Side-chain replacements in a nanobody against a DUF3786 domain-containing protein

The target was a bacterial DUF3786 domain-containing protein: MAVTAPVFDRIMNDYLSQVARLEDVARISAALGVRYDEKGYRVGFFNRQFTIGDERIVDQTGKAPNHSTSVILCQYLLLCPDPPVVDRSLVTYKDFKDAAPYVGGFKNTVGRPIAGHFEGNMDKLEQQCLALGGRPWETDVSCQLAFQFRALPRVPVFLLFNDADEDFPAQCTLLFQRDAASYLDMECLAMVGATLAARLQGK

The starting nanobody, numbered sequentially along its chain, was: QVQLVESGGGLVQPRGSLRLSCAASGFTYKYGLMSWYRQAPGKEREMVSTIYYDGTITNYSDSVKGRFTISRDNAKNTVYLHMNSLKPEDTAVYYCNAWSPLENPWGQGTQVTVSS

All structures and effects on binding described here were computed, and none has been tested by experiment.

The first variant changed tyrosine 29 to glutamate and tyrosine 31 to asparagine in the binder's CDR1 loop. It scored far below the starting design, which remained the reference for comparison. Tyr29 had rested against target Tyr102 and Glu187, while Tyr31 had hydrogen-bonded to target Gln75, Asp185 and Glu187. The variant could not be placed reliably, but removing both rings and adding negative charge near Glu187 may have been costly.

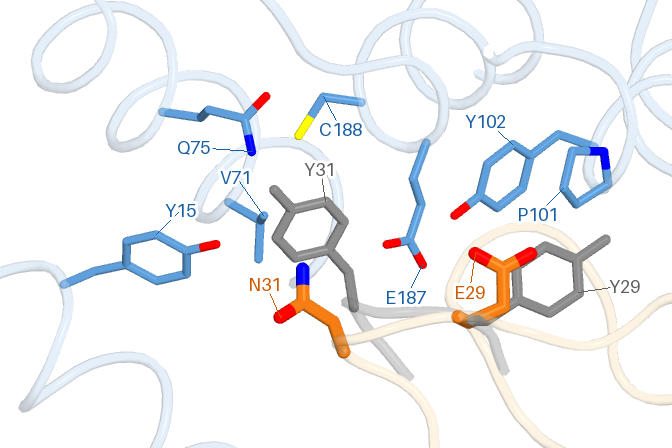
Tyrosine 29 to glutamate and tyrosine 31 to asparagine, with old side chains gray, new ones orange and target residues, including Tyr15, Tyr102 and Glu187, blue. Throughout, dashed lines are the polar contacts of just the one model drawn; the description keeps to bonds found in a majority of the models.

Next came tyrosine 52 to glutamine and asparagine 59 to glutamine in CDR2, with proline 101 to phenylalanine in CDR3. The modelled interface improved, and all three were carried into a new reference. Proline had touched target Ser68 and Met191, whereas Phe101 also reached Phe8, His67 and Val71. Gln52 still met target Ile11 but lost the hydrogen bond to Tyr15, and Gln59 kept the bond to the target's Val3 backbone. The ring plausibly filled a largely nonpolar patch, although its contribution was not isolated.

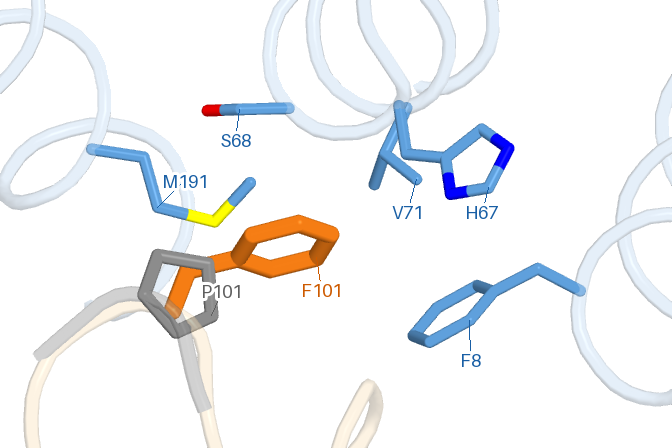
Proline 101 to phenylalanine, with target Phe8, His67, Ser68, Val71 and Met191.

Changing tyrosine 29 to tryptophan alone was predicted to destabilize the complex severely. No dependable binding position emerged. Since tryptophan is also aromatic, a ring in itself was apparently insufficient beside target Tyr102 and Glu187, and tyrosine's shape or hydroxyl may have mattered.

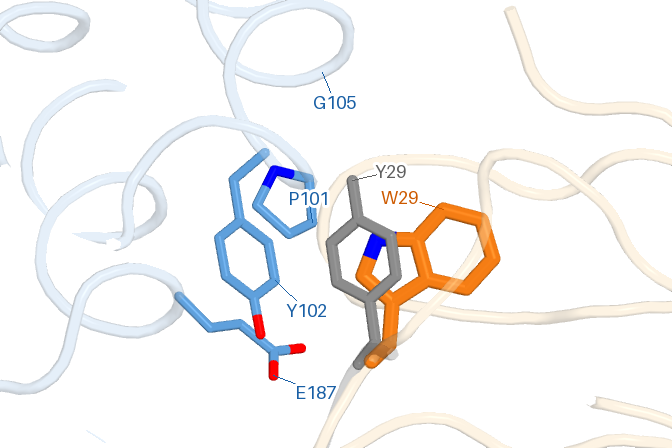
Tyrosine 29 to tryptophan, near target Pro101, Tyr102 and Glu187.

With lysine 30 to leucine and tyrosine 31 to phenylalanine in CDR1, the modelled interface deteriorated sharply. Lys30 had formed a salt bridge with target Asp185, and Tyr31 had hydrogen-bonded to Gln75 and Asp185. Neither new side chain could make such bonds, so this acidic region may have been left without polar partners, though the variant's placement was too uncertain to tell.

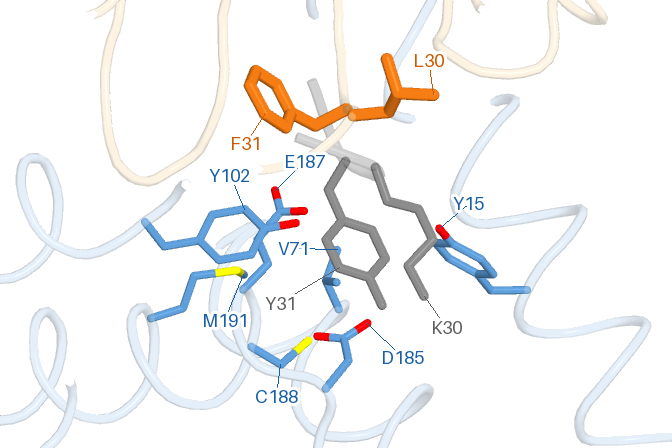
Lysine 30 to leucine and tyrosine 31 to phenylalanine, overlaid on the earlier pose near target Tyr15, Asp185 and Glu187.

On its own, tyrosine 31 to asparagine scored above the reference and was retained. The small amide gave up tyrosine's broad packing and its bonds to target Gln75 and Asp185, and instead hydrogen-bonded to Tyr15 and Glu187, keeping the backbone bond to Glu187. Binder Lys30 also lost its salt bridge. Well-placed polar bonds seemed to outweigh contact area here. The result also cast suspicion on Glu29 in the first variant, although the background differed.

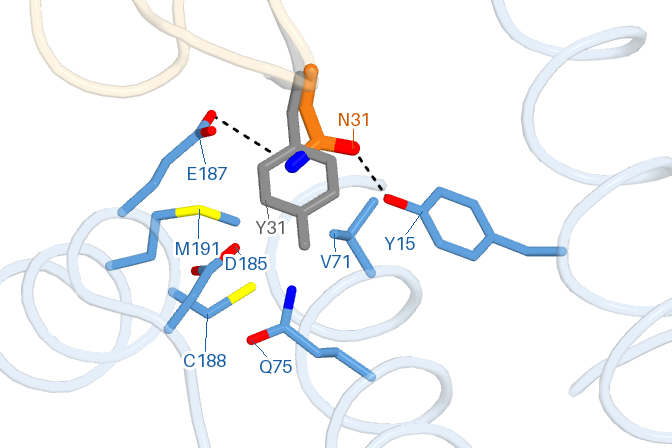
Tyrosine 31 to asparagine, with target Tyr15, Gln75, Asp185 and Glu187.

A variant combining lysine 30 to asparagine in CDR1 with leucine 102 to lysine in CDR3 fell far below the reference. Binder Leu102 had lain against target Gly105, Ala190 and Met191, a nonpolar surface with little to offer a charge. Lys30 had been bonding only through its backbone. That made Lys102 the likelier problem, but no trustworthy pose was available to check this.

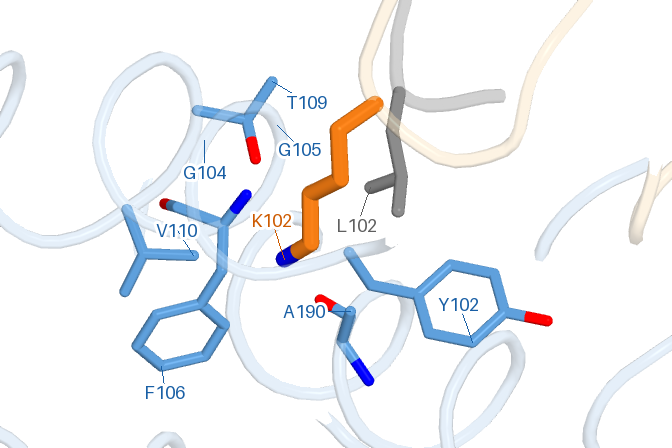
Leucine 102 to lysine, overlaid on the earlier pose near target Gly105, Thr109 and Ala190.

Leucine 33 to phenylalanine in CDR1, together with threonine 50 to leucine and isoleucine 57 to valine in CDR2, was predicted to destabilize the complex. Phe33 extended its contacts from target Val7 to Thr4 and Phe8, and Leu50 still touched Val7. The shorter Val57 kept target Arg10 but no longer reached Ile11. That gap, or crowding by the larger residues, may have outweighed the added contacts.

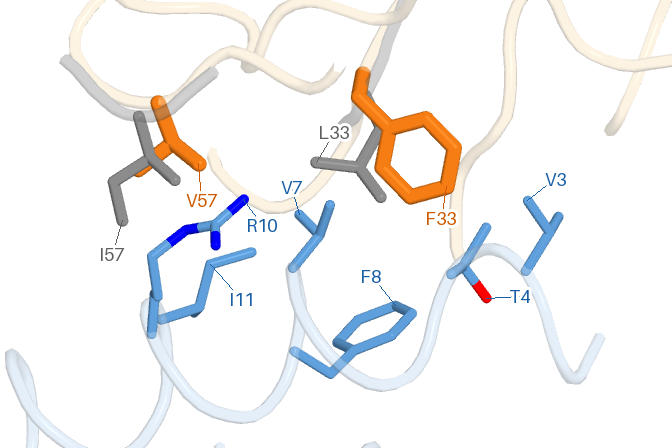
Leucine 33 to phenylalanine and isoleucine 57 to valine, with target Thr4, Val7, Phe8, Arg10 and Ile11.

The following variant carried threonine 28 to isoleucine and tyrosine 29 to valine in CDR1, plus tryptophan 99 to methionine in CDR3. Its modelled interface deteriorated greatly, and its orientation was unresolved. Thr28 had made a backbone hydrogen bond to target Tyr102, beside the Tyr29 ring, while Trp99 had covered target Val3 and Phe8. Losing two broad aromatic surfaces was a plausible cause.

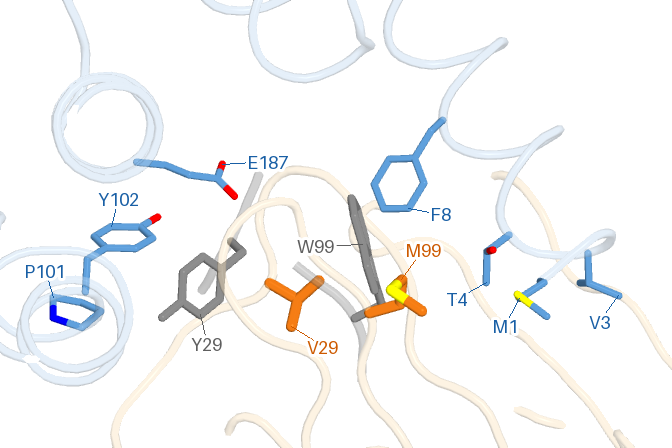
Tyrosine 29 to valine and tryptophan 99 to methionine, near target Val3, Phe8, Tyr102 and Glu187.

A large destabilization was predicted for tyrosine 29 to arginine with lysine 30 to leucine. Arginine could in principle pair with target Glu187, but no credible arrangement of the complex was found. Complementary charge seemed unable to make up for losing the ring against target Tyr102, though Leu30 may also have contributed.

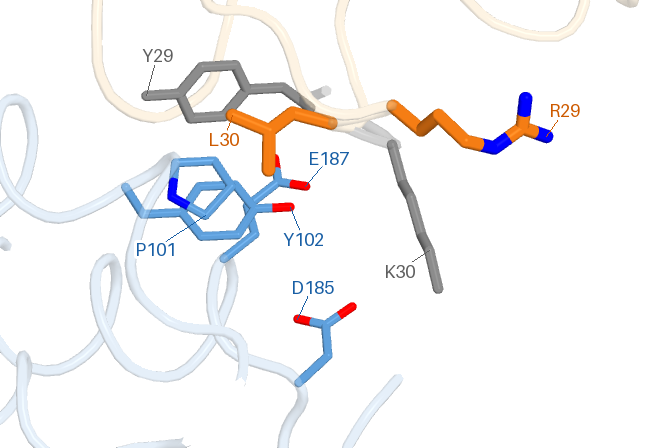
Tyrosine 29 to arginine and lysine 30 to leucine, overlaid on the earlier pose near target Tyr102, Asp185 and Glu187.

Methionine 34 to leucine in CDR1 and threonine 50 to isoleucine in CDR2 were together predicted to stabilize the complex, and this variant became the reference. Threonine had touched only target Val7, while Ile50 also met Thr4, as did binder Leu33. Isoleucine keeps threonine's branched shape but is larger and nonpolar, which probably suited this helix face. Neither residue at position 34 made lasting contact with the target, but an indirect contribution could not be excluded.

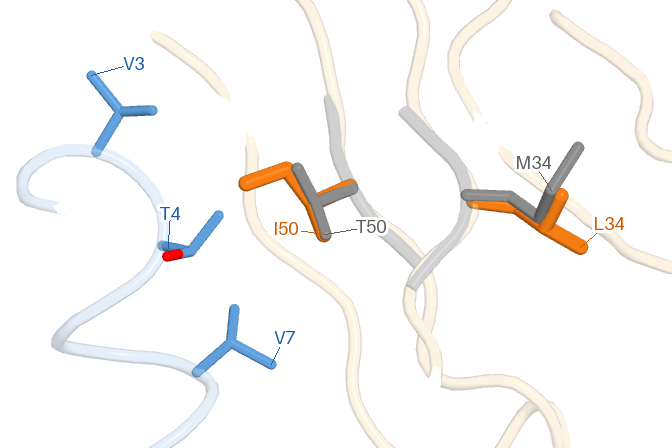
Methionine 34 to leucine and threonine 50 to isoleucine, with target Val3, Thr4 and Val7.

Pairing glutamine 52 to tryptophan in CDR2 with leucine 102 to isoleucine in CDR3 gave a variant that scored far below the reference. Ile102 touched the same target residues as leucine, and Trp52 added target Val7 to its contact with Ile11. However, binder Ile50 lost Val7, and binder Thr58 lost its backbone hydrogen bond to target Arg10. The bulky indole may have displaced its neighbours from the helix.

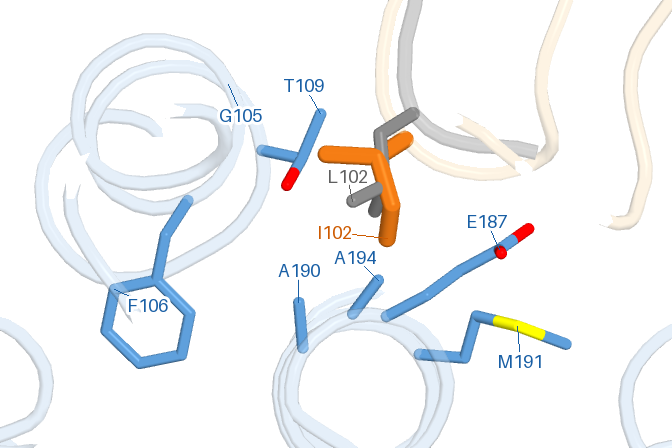
Leucine 102 to isoleucine, with target Gly105, Ala190 and Met191.

After tyrosine 29 to phenylalanine and asparagine 31 to arginine, the modelled interface deteriorated steeply. Arg31 formed salt bridges with target Asp185 and Glu187 and hydrogen bonds to Tyr15 and Gln75. Yet Phe29 made no sustained contact, and binder Thr28 and Lys30 lost their backbone bonds to target Tyr102 and Glu187. The new salt bridges appeared to come at the expense of the loop's overall seating.

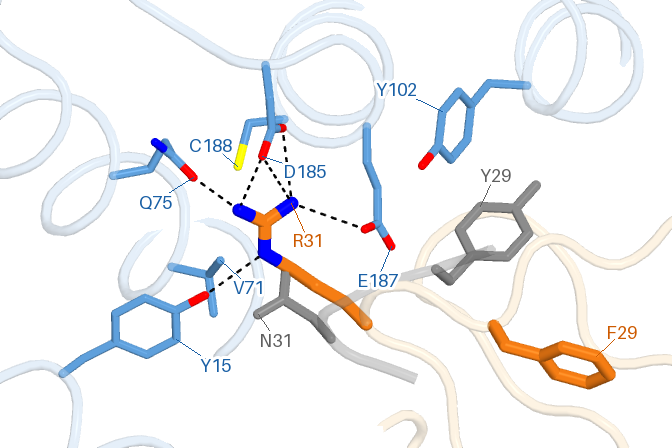
Tyrosine 29 to phenylalanine and asparagine 31 to arginine, with target Tyr102, Asp185 and Glu187.

Asparagine 31 to isoleucine, threonine 58 to alanine and phenylalanine 101 to tyrosine, one replacement in each CDR, were predicted to destabilize the complex heavily. The model settled on no convincing pose. Ile31 could not reproduce the side-chain bonds to target Tyr15 and Glu187, and binder Tyr101 would bring a hydroxyl toward target Phe8, Val71 and Met191. Either could have hurt, whereas Ala58 could in principle keep the backbone bond to target Arg10.

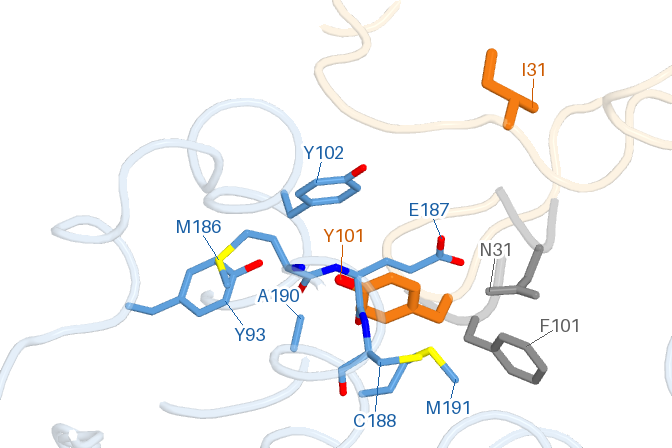
Asparagine 31 to isoleucine and phenylalanine 101 to tyrosine, overlaid on the earlier pose near target Tyr102, Glu187 and Met191.

Isoleucine 50 to threonine and glutamine 59 to asparagine restored two starting residues in CDR2, and the variant scored far below the reference. Thr50 lost target Thr4 and only grazed Val7. Asn59 kept Val7 but lost the hydrogen bond to the target's Val3 backbone. Asparagine had made that bond in the starting design, so the reach required apparently depended on the surrounding residues.

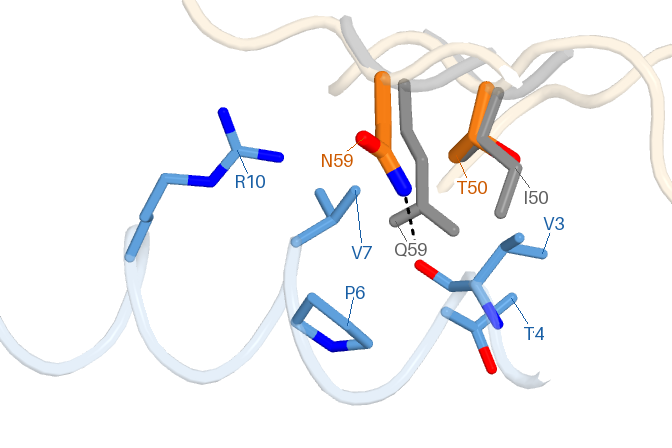
Isoleucine 50 to threonine and glutamine 59 to asparagine, with target Val3, Thr4 and Val7.

The single replacement lysine 30 to arginine left the modelled interface about as good as before, and the reference kept its lysine. Arg30 preserved the backbone bond to target Glu187 and added a salt bridge to Asp185. The added bridge brought no clear benefit, perhaps because pairing charges also costs them their contact with water.

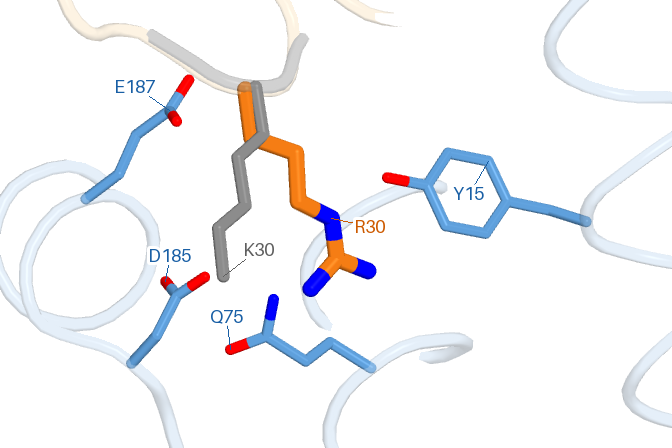
Lysine 30 to arginine, with target Asp185 and Glu187.

Another variant spanned the three CDRs with tyrosine 29 to alanine, isoleucine 57 to glutamate and phenylalanine 101 to tryptophan. It was predicted to destabilize the complex greatly. Ala29 lost target Tyr102 and scarcely met Glu187. Glu57 gained a salt bridge to target Arg10 but gave up Val7 and Ile11. Trp101 retained only target Met191, suggesting that it did not fit where phenylalanine had. Packing thus shrank at every altered site.

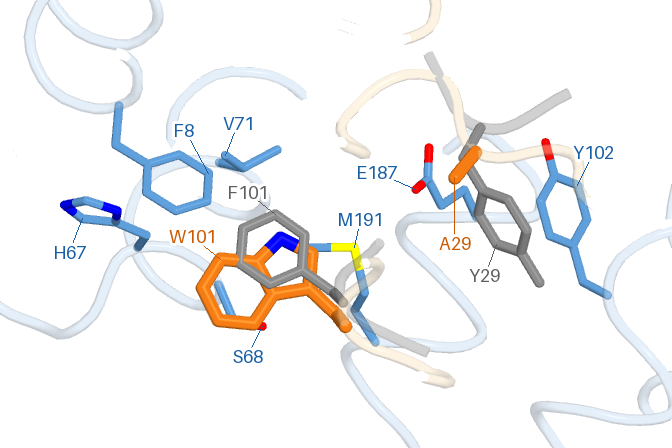
Tyrosine 29 to alanine and phenylalanine 101 to tryptophan, with target Phe8, Tyr102, Glu187 and Met191.

With tyrosine 29 to phenylalanine and asparagine 31 to tyrosine, the variant scored far below the reference. Phe29 kept its contacts with target Tyr102 and Glu187. Tyr31 again hydrogen-bonded to target Gln75 and Asp185, in place of asparagine's side-chain bonds to Tyr15 and Glu187. This agreed with the earlier preference for asparagine, but the contacts did not explain the size of the drop.

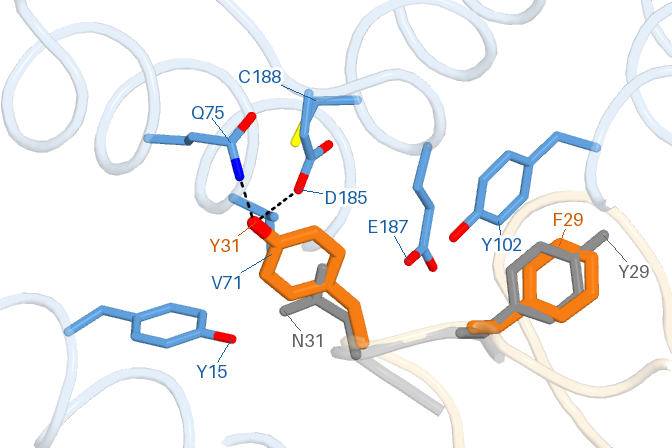
Tyrosine 29 to phenylalanine and asparagine 31 to tyrosine, with target Tyr15, Gln75, Tyr102 and Glu187.

The best design overall carried Asn31, Leu34, Ile50, Gln52, Gln59 and Phe101. It scored far above the starting nanobody and had a confidently modelled interface. Its sequence was: QVQLVESGGGLVQPRGSLRLSCAASGFTYKNGLLSWYRQAPGKEREMVSIIQYDGTITQYSDSVKGRFTISRDNAKNTVYLHMNSLKPEDTAVYYCNAWSFLENPWGQGTQVTVSS

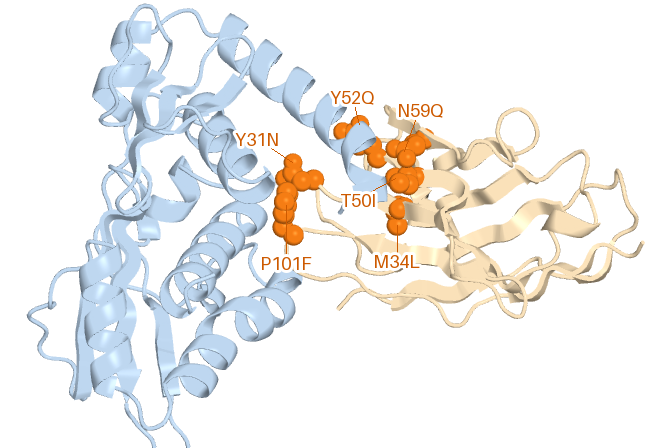
The whole final complex, with the target pale blue, the binder pale orange and side chains that differ from the start as orange spheres.

The predictions favored a binder that seated CDR1 against target Tyr102 and Glu187, with backbone hydrogen bonds from positions 28, 30 and 31. Tyrosine was preferred at 29, where every variant that replaced it scored far lower, although only tryptophan was tried alone. At 31, asparagine's compact amide was favored for bonding to target Tyr15 and Glu187.

Along the target's first helix, the predictions favored nonpolar Leu33, Ile50 and Ile57 around Thr4, Val7 and Ile11, with Gln52 beside Ile11, Gln59 bonding to the Val3 backbone and Thr58 to Arg10. In CDR3 they favored Trp99 against target Phe8, Phe101 among Phe8, His67, Ser68, Val71 and Met191, and Leu102 against Gly105, Ala190 and Met191. Most of these preferences came from combined replacements and were less certain. The features to avoid appeared to be larger rings at binder positions 29, 52 and 101, charges on nonpolar patches, and salt bridges gained at the cost of packing or backbone hydrogen bonds.